Interviewer: The target is a CBS domain-containing protein: MRVADLMITPPIAVPPHATVRQAARRMDREAVGCVLVAEGDTLHGILTDRDLVVRALAPSATPESPVSEFMSAPAVTVDVADDLEAAYQVFRRTGVRRLPVLDGHRLVGLLAVDDLFLDVLQRLSDLLGPLSFSVLREGSAGPGPAAHRPIPSGARHDTPVEHRR

The starting nanobody, numbered sequentially along its chain, is: QVQLVESGGGVVQPGRSLRLSCAASGFTSNGGGMGWYRQAPGKQRELVAYISYTGYSTRYADSVKGRFTISRDNSKNTMYLQMNSLKPEDTAVYYCARESDVDAYELYWGQGTQVTVSS

This is the structural model for those sequences.
Amino acid sequence: MRVADLMITPPIAVPPHATVRQAARRMDREAVGCVLVAEGDTLHGILTDRDLVVRALAPSATPESPVSEFMSAPAVTVDVADDLEAAYQVFRRTGVRRLPVLDGHRLVGLLAVDDLFLDVLQRLSDLLGPLSFSVLREGSAGPGPAAHRPIPSGARHDTPVEHRR
Amino acid sequence: QVQLVESGGGVVQPGRSLRLSCAASGFTSNGGGMGWYRQAPGKQRELVAYISYTGYSTRYADSVKGRFTISRDNSKNTMYLQMNSLKPEDTAVYYCARESDVDAYELYWGQGTQVTVSS
Repeated sequence: MRVADLMITPPIAVPPHATVRQAARRMDREAVGCVLVAEGDTLHGILTDRDLVVRALAPSATPESPVSEFMSAPAVTVDVADDLEAAYQVFRRTGVRRLPVLDGHRLVGLLAVDDLFLDVLQRLSDLLGPLSFSVLREGSAGPGPAAHRPIPSGARHDTPVEHRR
Repeated sequence: QVQLVESGGGVVQPGRSLRLSCAASGFTSNGGGMGWYRQAPGKQRELVAYISYTGYSTRYADSVKGRFTISRDNSKNTMYLQMNSLKPEDTAVYYCARESDVDAYELYWGQGTQVTVSS
């Protein structure tokens, strides 16, 4: 099983000149904790909600500051053709929770450790279902759901200017 | 320059179906959610359906739940609205909207397509 089979595609990205506020709004709309910083399919870096809190908010940067000042660059990446075991070792070695996925130099996706973990749990649960009949039948056998459900603020998009005041 | 072009509107009888399309162009970044809004004569524009860029999040107005389905094909930069079991009260101009590349709180609008449901 390869990175391409589990990566998020297309990746959610903002340009390097986007502000901290705009990155946070994108994270809110897509219900994600991470955006890539990219121009077209050229990766510049990666920015997490933790980065916004620790690197921008804590030292009192203005919300109008560009994300390029706070992103992690260069980002640790994986190749689209790598197997998931190689990606898992990168996660273990580096401690990052998300890896941009490249095809050569071209940004093509994002791999999150949470999605990899849930895939492993689902595969284990599927294997154990036929083999552990009494224990699993008495209770829920499935792994917990992935991240919390995304919540778009779509109703506010018909009046975005008022919301931003 | 950004552009949103709706198509698929028309005149149909109650109970029939229509499929609206909205082709987006001129947007360079990913992550923009899209939606359909409608405005009937004498009424305010209202949200009909919303879909996030990844498709993970969808939202529908109560009046269309179970009848309308929003979808998108990001490889074609196109959003769709399947409208089943159409009612006369669905008669309106339907507008495509898309979040800007940089600011999710800023919307771009299409010109609108007329949907008329009448016997």

All structures, and all verdicts on whether binding rises, falls or holds, are computed rather than measured.

The first trial is G32→A/Y56→R. The binder's G32, in CDR1, grazes target R26 and E30, while its Y56, in CDR2, has no lasting contact. What happens?

Designer: The pair gives a predicted gain and is carried forward. The binder shifts, its R56 rests against target I8, and its Y50 gains a hydrogen bond to the backbone of target R29. A32 only brushes target E30. The new contacts may help, but neither mutation can be credited alone.

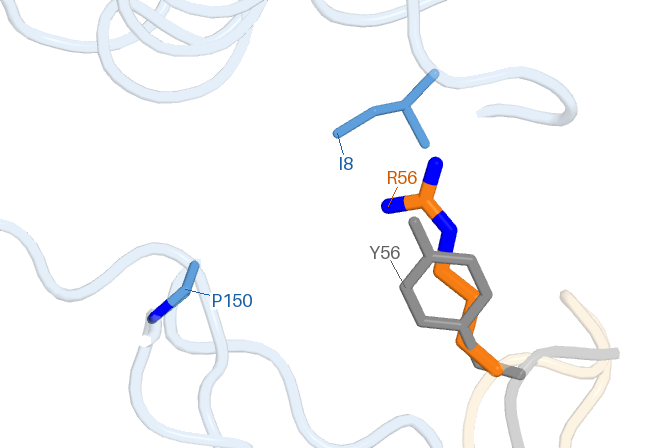
Y56→R near target I8 and P150, with the old side chain gray, the new one orange and target residues blue. Each close-up shows one of several predicted models, with close polar atoms joined by dashes; only those that persist from model to model count as bonds in the text.

Interviewer: In CDR3, S100 makes a backbone hydrogen bond to target R26. What about S100→R?

Designer: It is strongly disfavored by the calculation, which finds no reliable binding mode. Added positive charge probably suits the target's arginine-rich helix poorly.

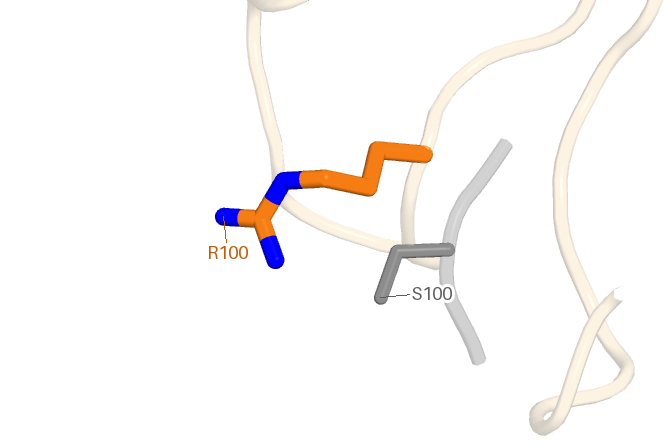
S100→R, with no target residue close enough to draw.

Interviewer: Binder S52 lies against target E30, while Y105 lies against target R25 and R29 and hydrogen-bonds to D28. How does S52→K/Y105→Q fare?

Designer: The predicted loss is large, and the binder's placement becomes uncertain. Losing a ring that can lie along arginines may hurt, as may the longer lysine.

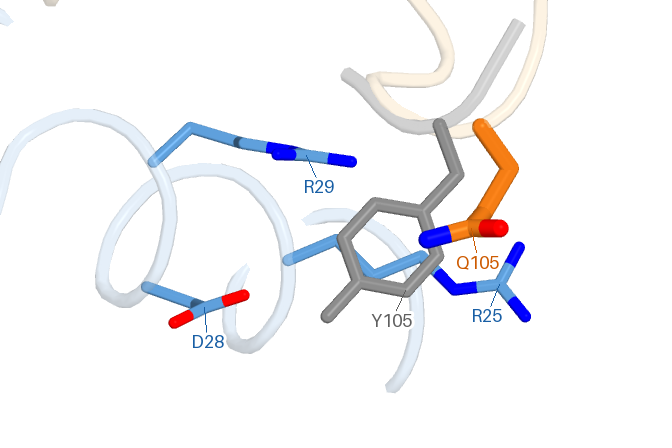
Y105→Q with target R25, D28 and R29.

Interviewer: Back at S100 and its backbone bond to target R26, what does S100→D do?

Designer: It is favored by the calculation and joins the best design so far. D100 holds no persistent contact here, and binder Y50 stops packing against target R29, so the contacts don't explain it. General attraction to the positive helix would fit both the aspartate and the arginine results.

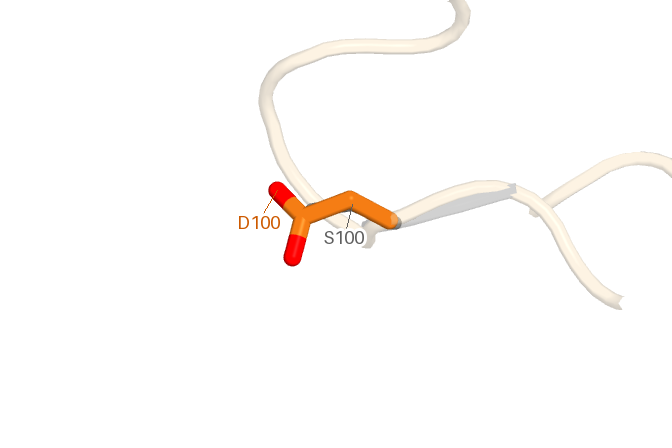
S100→D, with no target residue within drawing range.

Interviewer: The binder's S29, in CDR1, has no regular partner on the target. And S29→R?

Designer: Predicted binding is about the same, so serine stays. The arginine skims target A38, E39 and G40, and binder Y50 again leans on target R29, apparently to little effect.

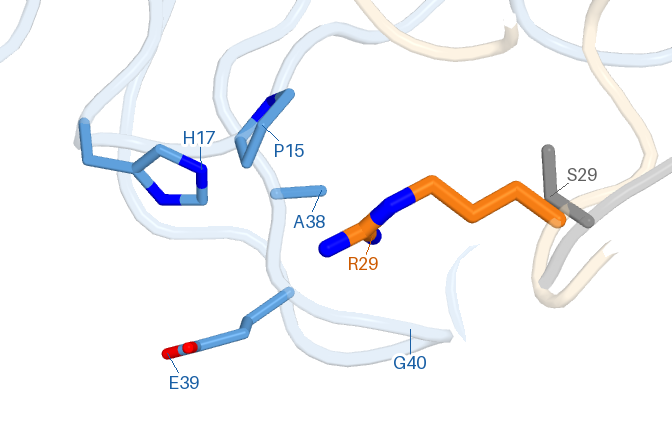
Binder S29→R near target P15, H17, A38, E39 and G40.

Interviewer: A104, in CDR3, sits against target R25, R26 and R29. What comes of A104→F?

Designer: A large predicted loss, with no dependable pose. A phenyl ring is probably too big for the space the methyl group fills.

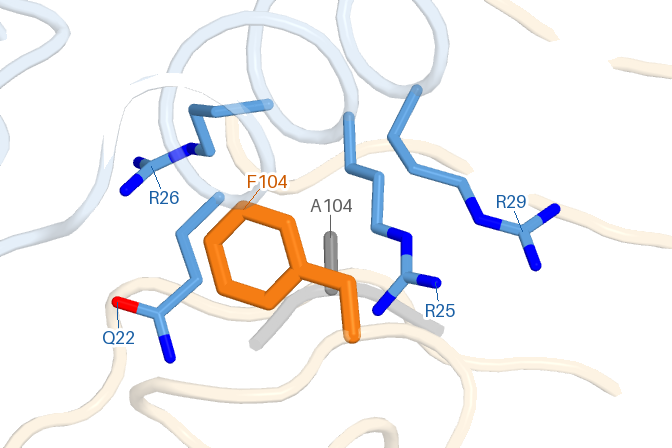
A104→F with target Q22, R25, R26 and R29.

Interviewer: And A104→D, replacing the alanine against those same three target arginines?

Designer: That is also heavily disfavored by the calculation, and no clear complex emerges. Despite its complementary charge, aspartate may be costly to strip of water in so tight a spot. Both results suggest a need for something small and nonpolar.

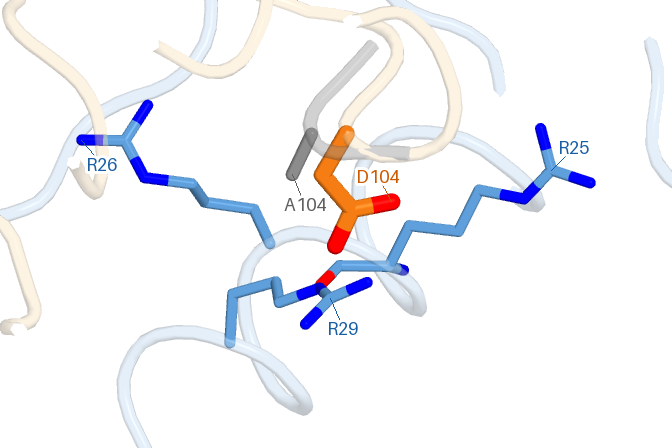
A104→D with target R25, R26 and R29.

Interviewer: Binder Y50 hydrogen-bonds to the backbone of target R29, and Y105 touches target R25, D28 and R29. What about Y50→W/Y105→N?

Designer: Together they bring a steep predicted loss and leave the pose unresolved. Tryptophan lacks the hydroxyl and asparagine the broad ring, so either could be responsible.

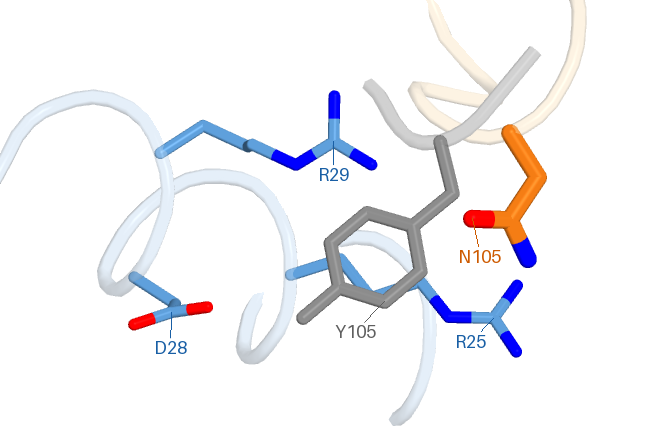
Y105→N with target R25, D28 and R29.

Interviewer: Binder G31 makes a backbone hydrogen bond to target R26, which binder D101 only grazes. How does G31→E/D101→Y compare?

Designer: It is strongly disfavored by the calculation. E31 keeps the bond and Y101 still grazes target R26, but the binder shifts and its A104 loses contact with that arginine. Lost glycine flexibility or added bulk might disturb the loops.

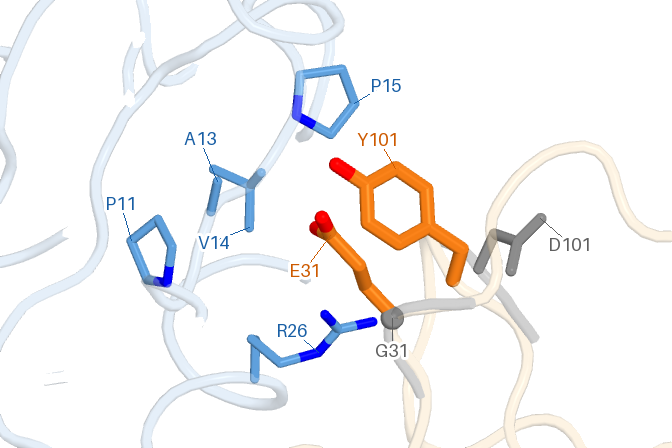
G31→E/D101→Y with target P11, A13, V14, P15 and R26.

Interviewer: E99, in CDR3, forms a salt bridge with target R29 and lies near the like-charged target E30. Binder Y105 covers target R25, D28 and R29. What follows from E99→R/Y105→R?

Designer: A large predicted loss follows, with no trustworthy placement. Two more positive charges facing the target's arginines probably cause repulsion.

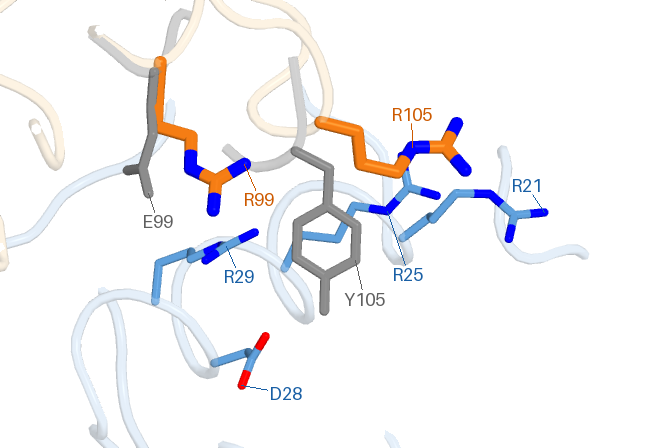
E99→R/Y105→R with target R21, R25, D28 and R29.

Interviewer: In the best design so far, R56 rests on target I8 and also forms a salt bridge with target D115. What does R56→N do?

Designer: The calculation disfavors it sharply. N56 keeps no stable contact, and the binder moves. Neither tyrosine nor asparagine engages the target from here, which suggests that arginine's reach and charge are useful.

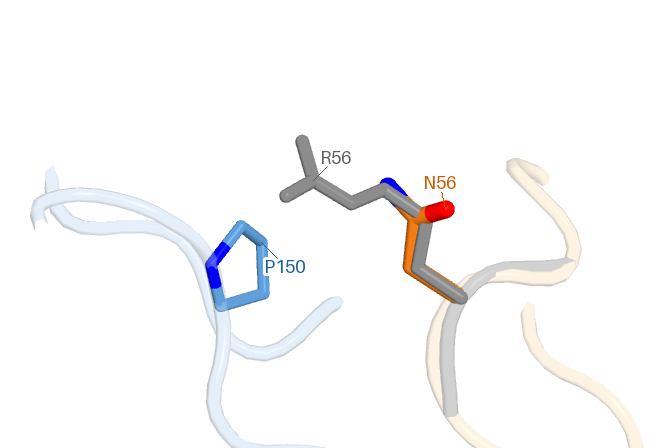
R56→N near target P150.

Interviewer: In CDR2, S52 touches and hydrogen-bonds to target E30, and S57 brushes target A31. How about S52→E/S57→I?

Designer: There is a large predicted loss and no settled pose. A glutamate beside target E30 would plausibly be repelled, though the isoleucine's share is unknown.

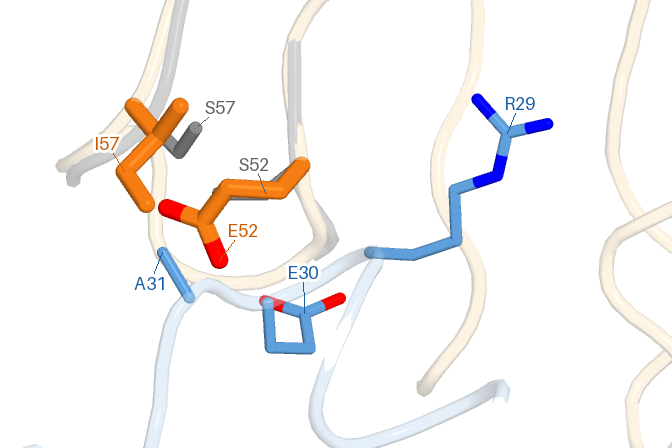
S52→E/S57→I with target R29, E30 and A31.

Interviewer: Take the same serines, beside target E30 and A31, with S52→K/S57→E. What then?

Designer: A predicted loss again, though less severe. K52 touches target E30 and bonds to its backbone, while E57 has no lasting contact. The binder shifts, bringing its Y53 onto target I12. However, Y50 and T54 lose their backbone hydrogen bonds with target R29 and E30, and A104 leaves target R25. Position 52 may need a small residue, but it never changes alone.

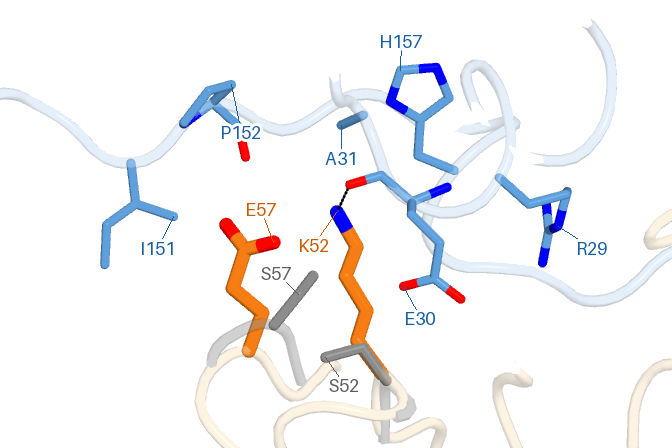
S52→K/S57→E with target R29, E30, A31, I151, P152 and H157.

Interviewer: What about E99→Y, at the glutamate that packs against and pairs with target R29?

Designer: It is strongly disfavored by the calculation, which cannot place the binder reliably. Tyrosine offers packing surface but no charge, so the missing salt bridge is a likely cause.

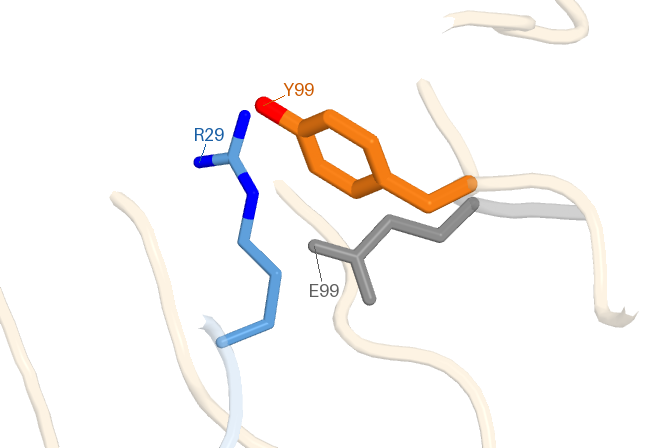
E99→Y with target R29.

Interviewer: Binder A32 makes only glancing contact with target R26. How does A32→P turn out?

Designer: As a large predicted loss. P32 still grazes target R26, and binder Y50 gains packing against target R29, so the contacts offer no explanation. Proline may strain the CDR1 backbone.

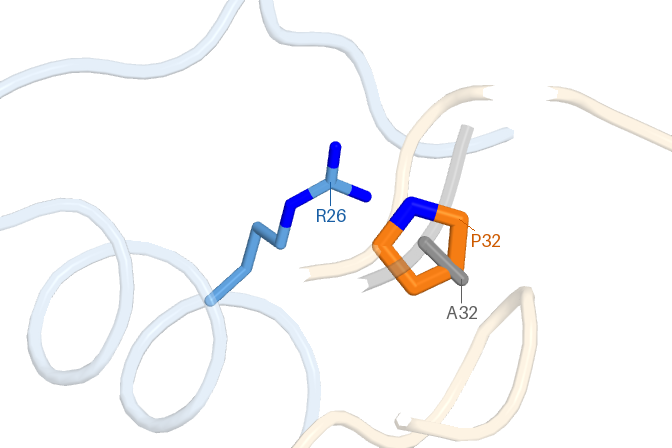
A32→P with target R26.

Interviewer: And E99→R alone, at the salt bridge to target R29 and close to target E30?

Designer: By itself it produces a heavy predicted loss, with no convincing pose. Taken with the tyrosine result, this suggests that pairing with target R29 matters more than relieving repulsion from target E30.

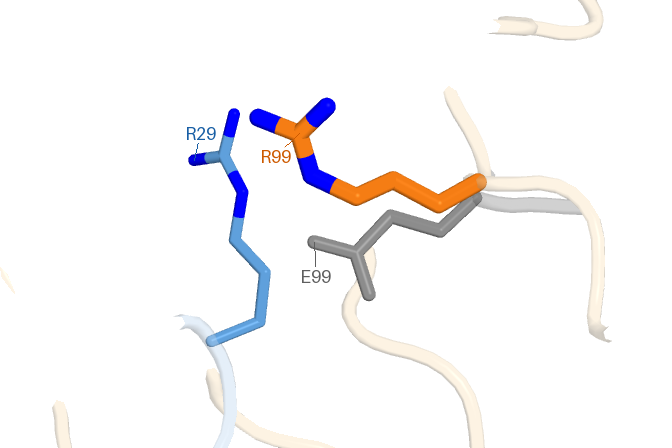
E99→R with target R29.

Interviewer: Binder S29 has no persistent contact, and S57 just reaches target A31. What does S29→H/S57→V give?

Designer: A predicted gain, making this the best design so far. H29 also lacks a regular partner, while V57 packs against target E30 and binder Y50 loses its bond to the backbone of target R29. Valine's compact nonpolar contact is a plausible reason, but the two mutations are not separated.

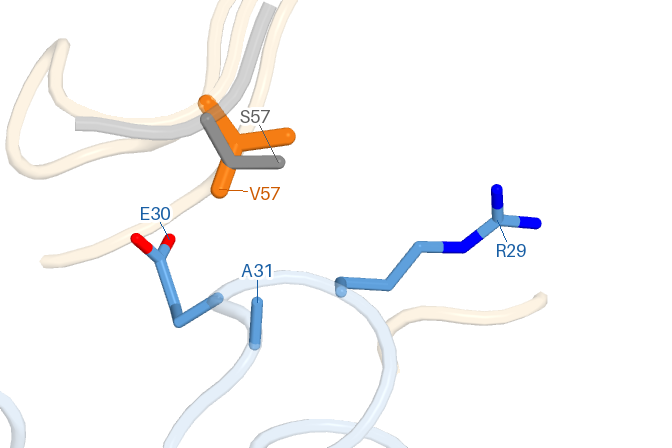
S57→V with target R29, E30 and A31.

Interviewer: T54, in CDR2, rests on target P10 and I12 and hydrogen-bonds to E30 through both backbone and side chain. Binder Y105 covers target R25, D28 and R29 and bonds to D28. What about T54→V/Y105→H?

Designer: The pair is heavily disfavored by the calculation. V54 retains target I12 and the backbone bond, but loses P10 and the side-chain bond. H105 touches and hydrogen-bonds only to target R25. The binder shifts, and its A104 leaves target R26. Both mutations remove a hydrogen-bonding hydroxyl, and either may matter.

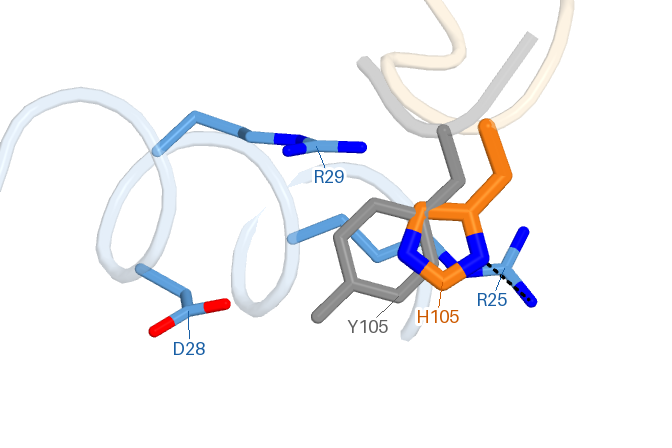
Y105→H with target R25, D28 and R29.

Interviewer: Which design is best overall?

Designer: The one carrying S29→H/G32→A/Y56→R/S57→V/S100→D, with a confidently modelled interface and a large predicted gain over the start: QVQLVESGGGVVQPGRSLRLSCAASGFTHNGAGMGWYRQAPGKQRELVAYISYTGRVTRYADSVKGRFTISRDNSKNTMYLQMNSLKPEDTAVYYCAREDDVDAYELYWGQGTQVTVSS

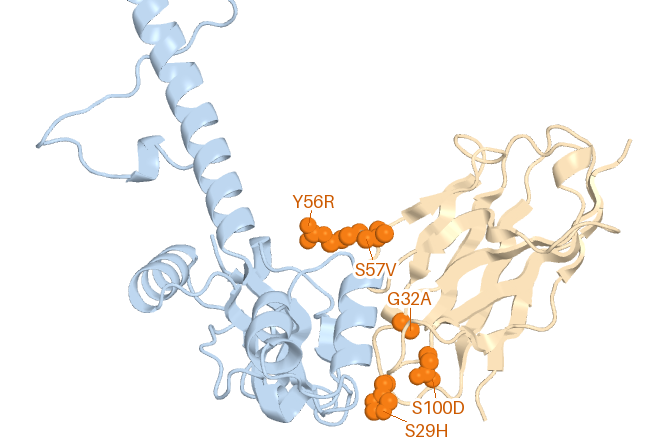
The final complex, with the target pale blue, the binder pale orange and side chains that differ from the start as orange spheres.

Interviewer: What does this target want from a binder?

Designer: The predictions favor an acidic CDR3 against the target helix bearing R25, R26 and R29. In the final model, binder E99 forms salt bridges with target R26 and R29, and D103 with target R25. Binder G31, D100 and D101 make backbone hydrogen bonds to target R26, and V102 lies on target P15, A18 and Q22. A small alanine is preferred at binder position 104. Tyrosine appears to suit 105, covering the arginines and bonding to target D28, although it is only ever replaced alongside another residue.

In CDR2, they favor small hydroxyl-bearing residues at 52 and 54 to bond with target E30, with Y53 and T54 covering the nonpolar patch at target P10 and I12, and a compact valine at 57. That evidence comes from contacts and paired mutations. Arginine is preferred to asparagine at 56, though it is not among the final model's contacts.

They argue against positive charge at binder positions 99 and 100, losing the acid at 99, bulk or an acid at 104, proline at 32 and, less certainly, long charged side chains at 52.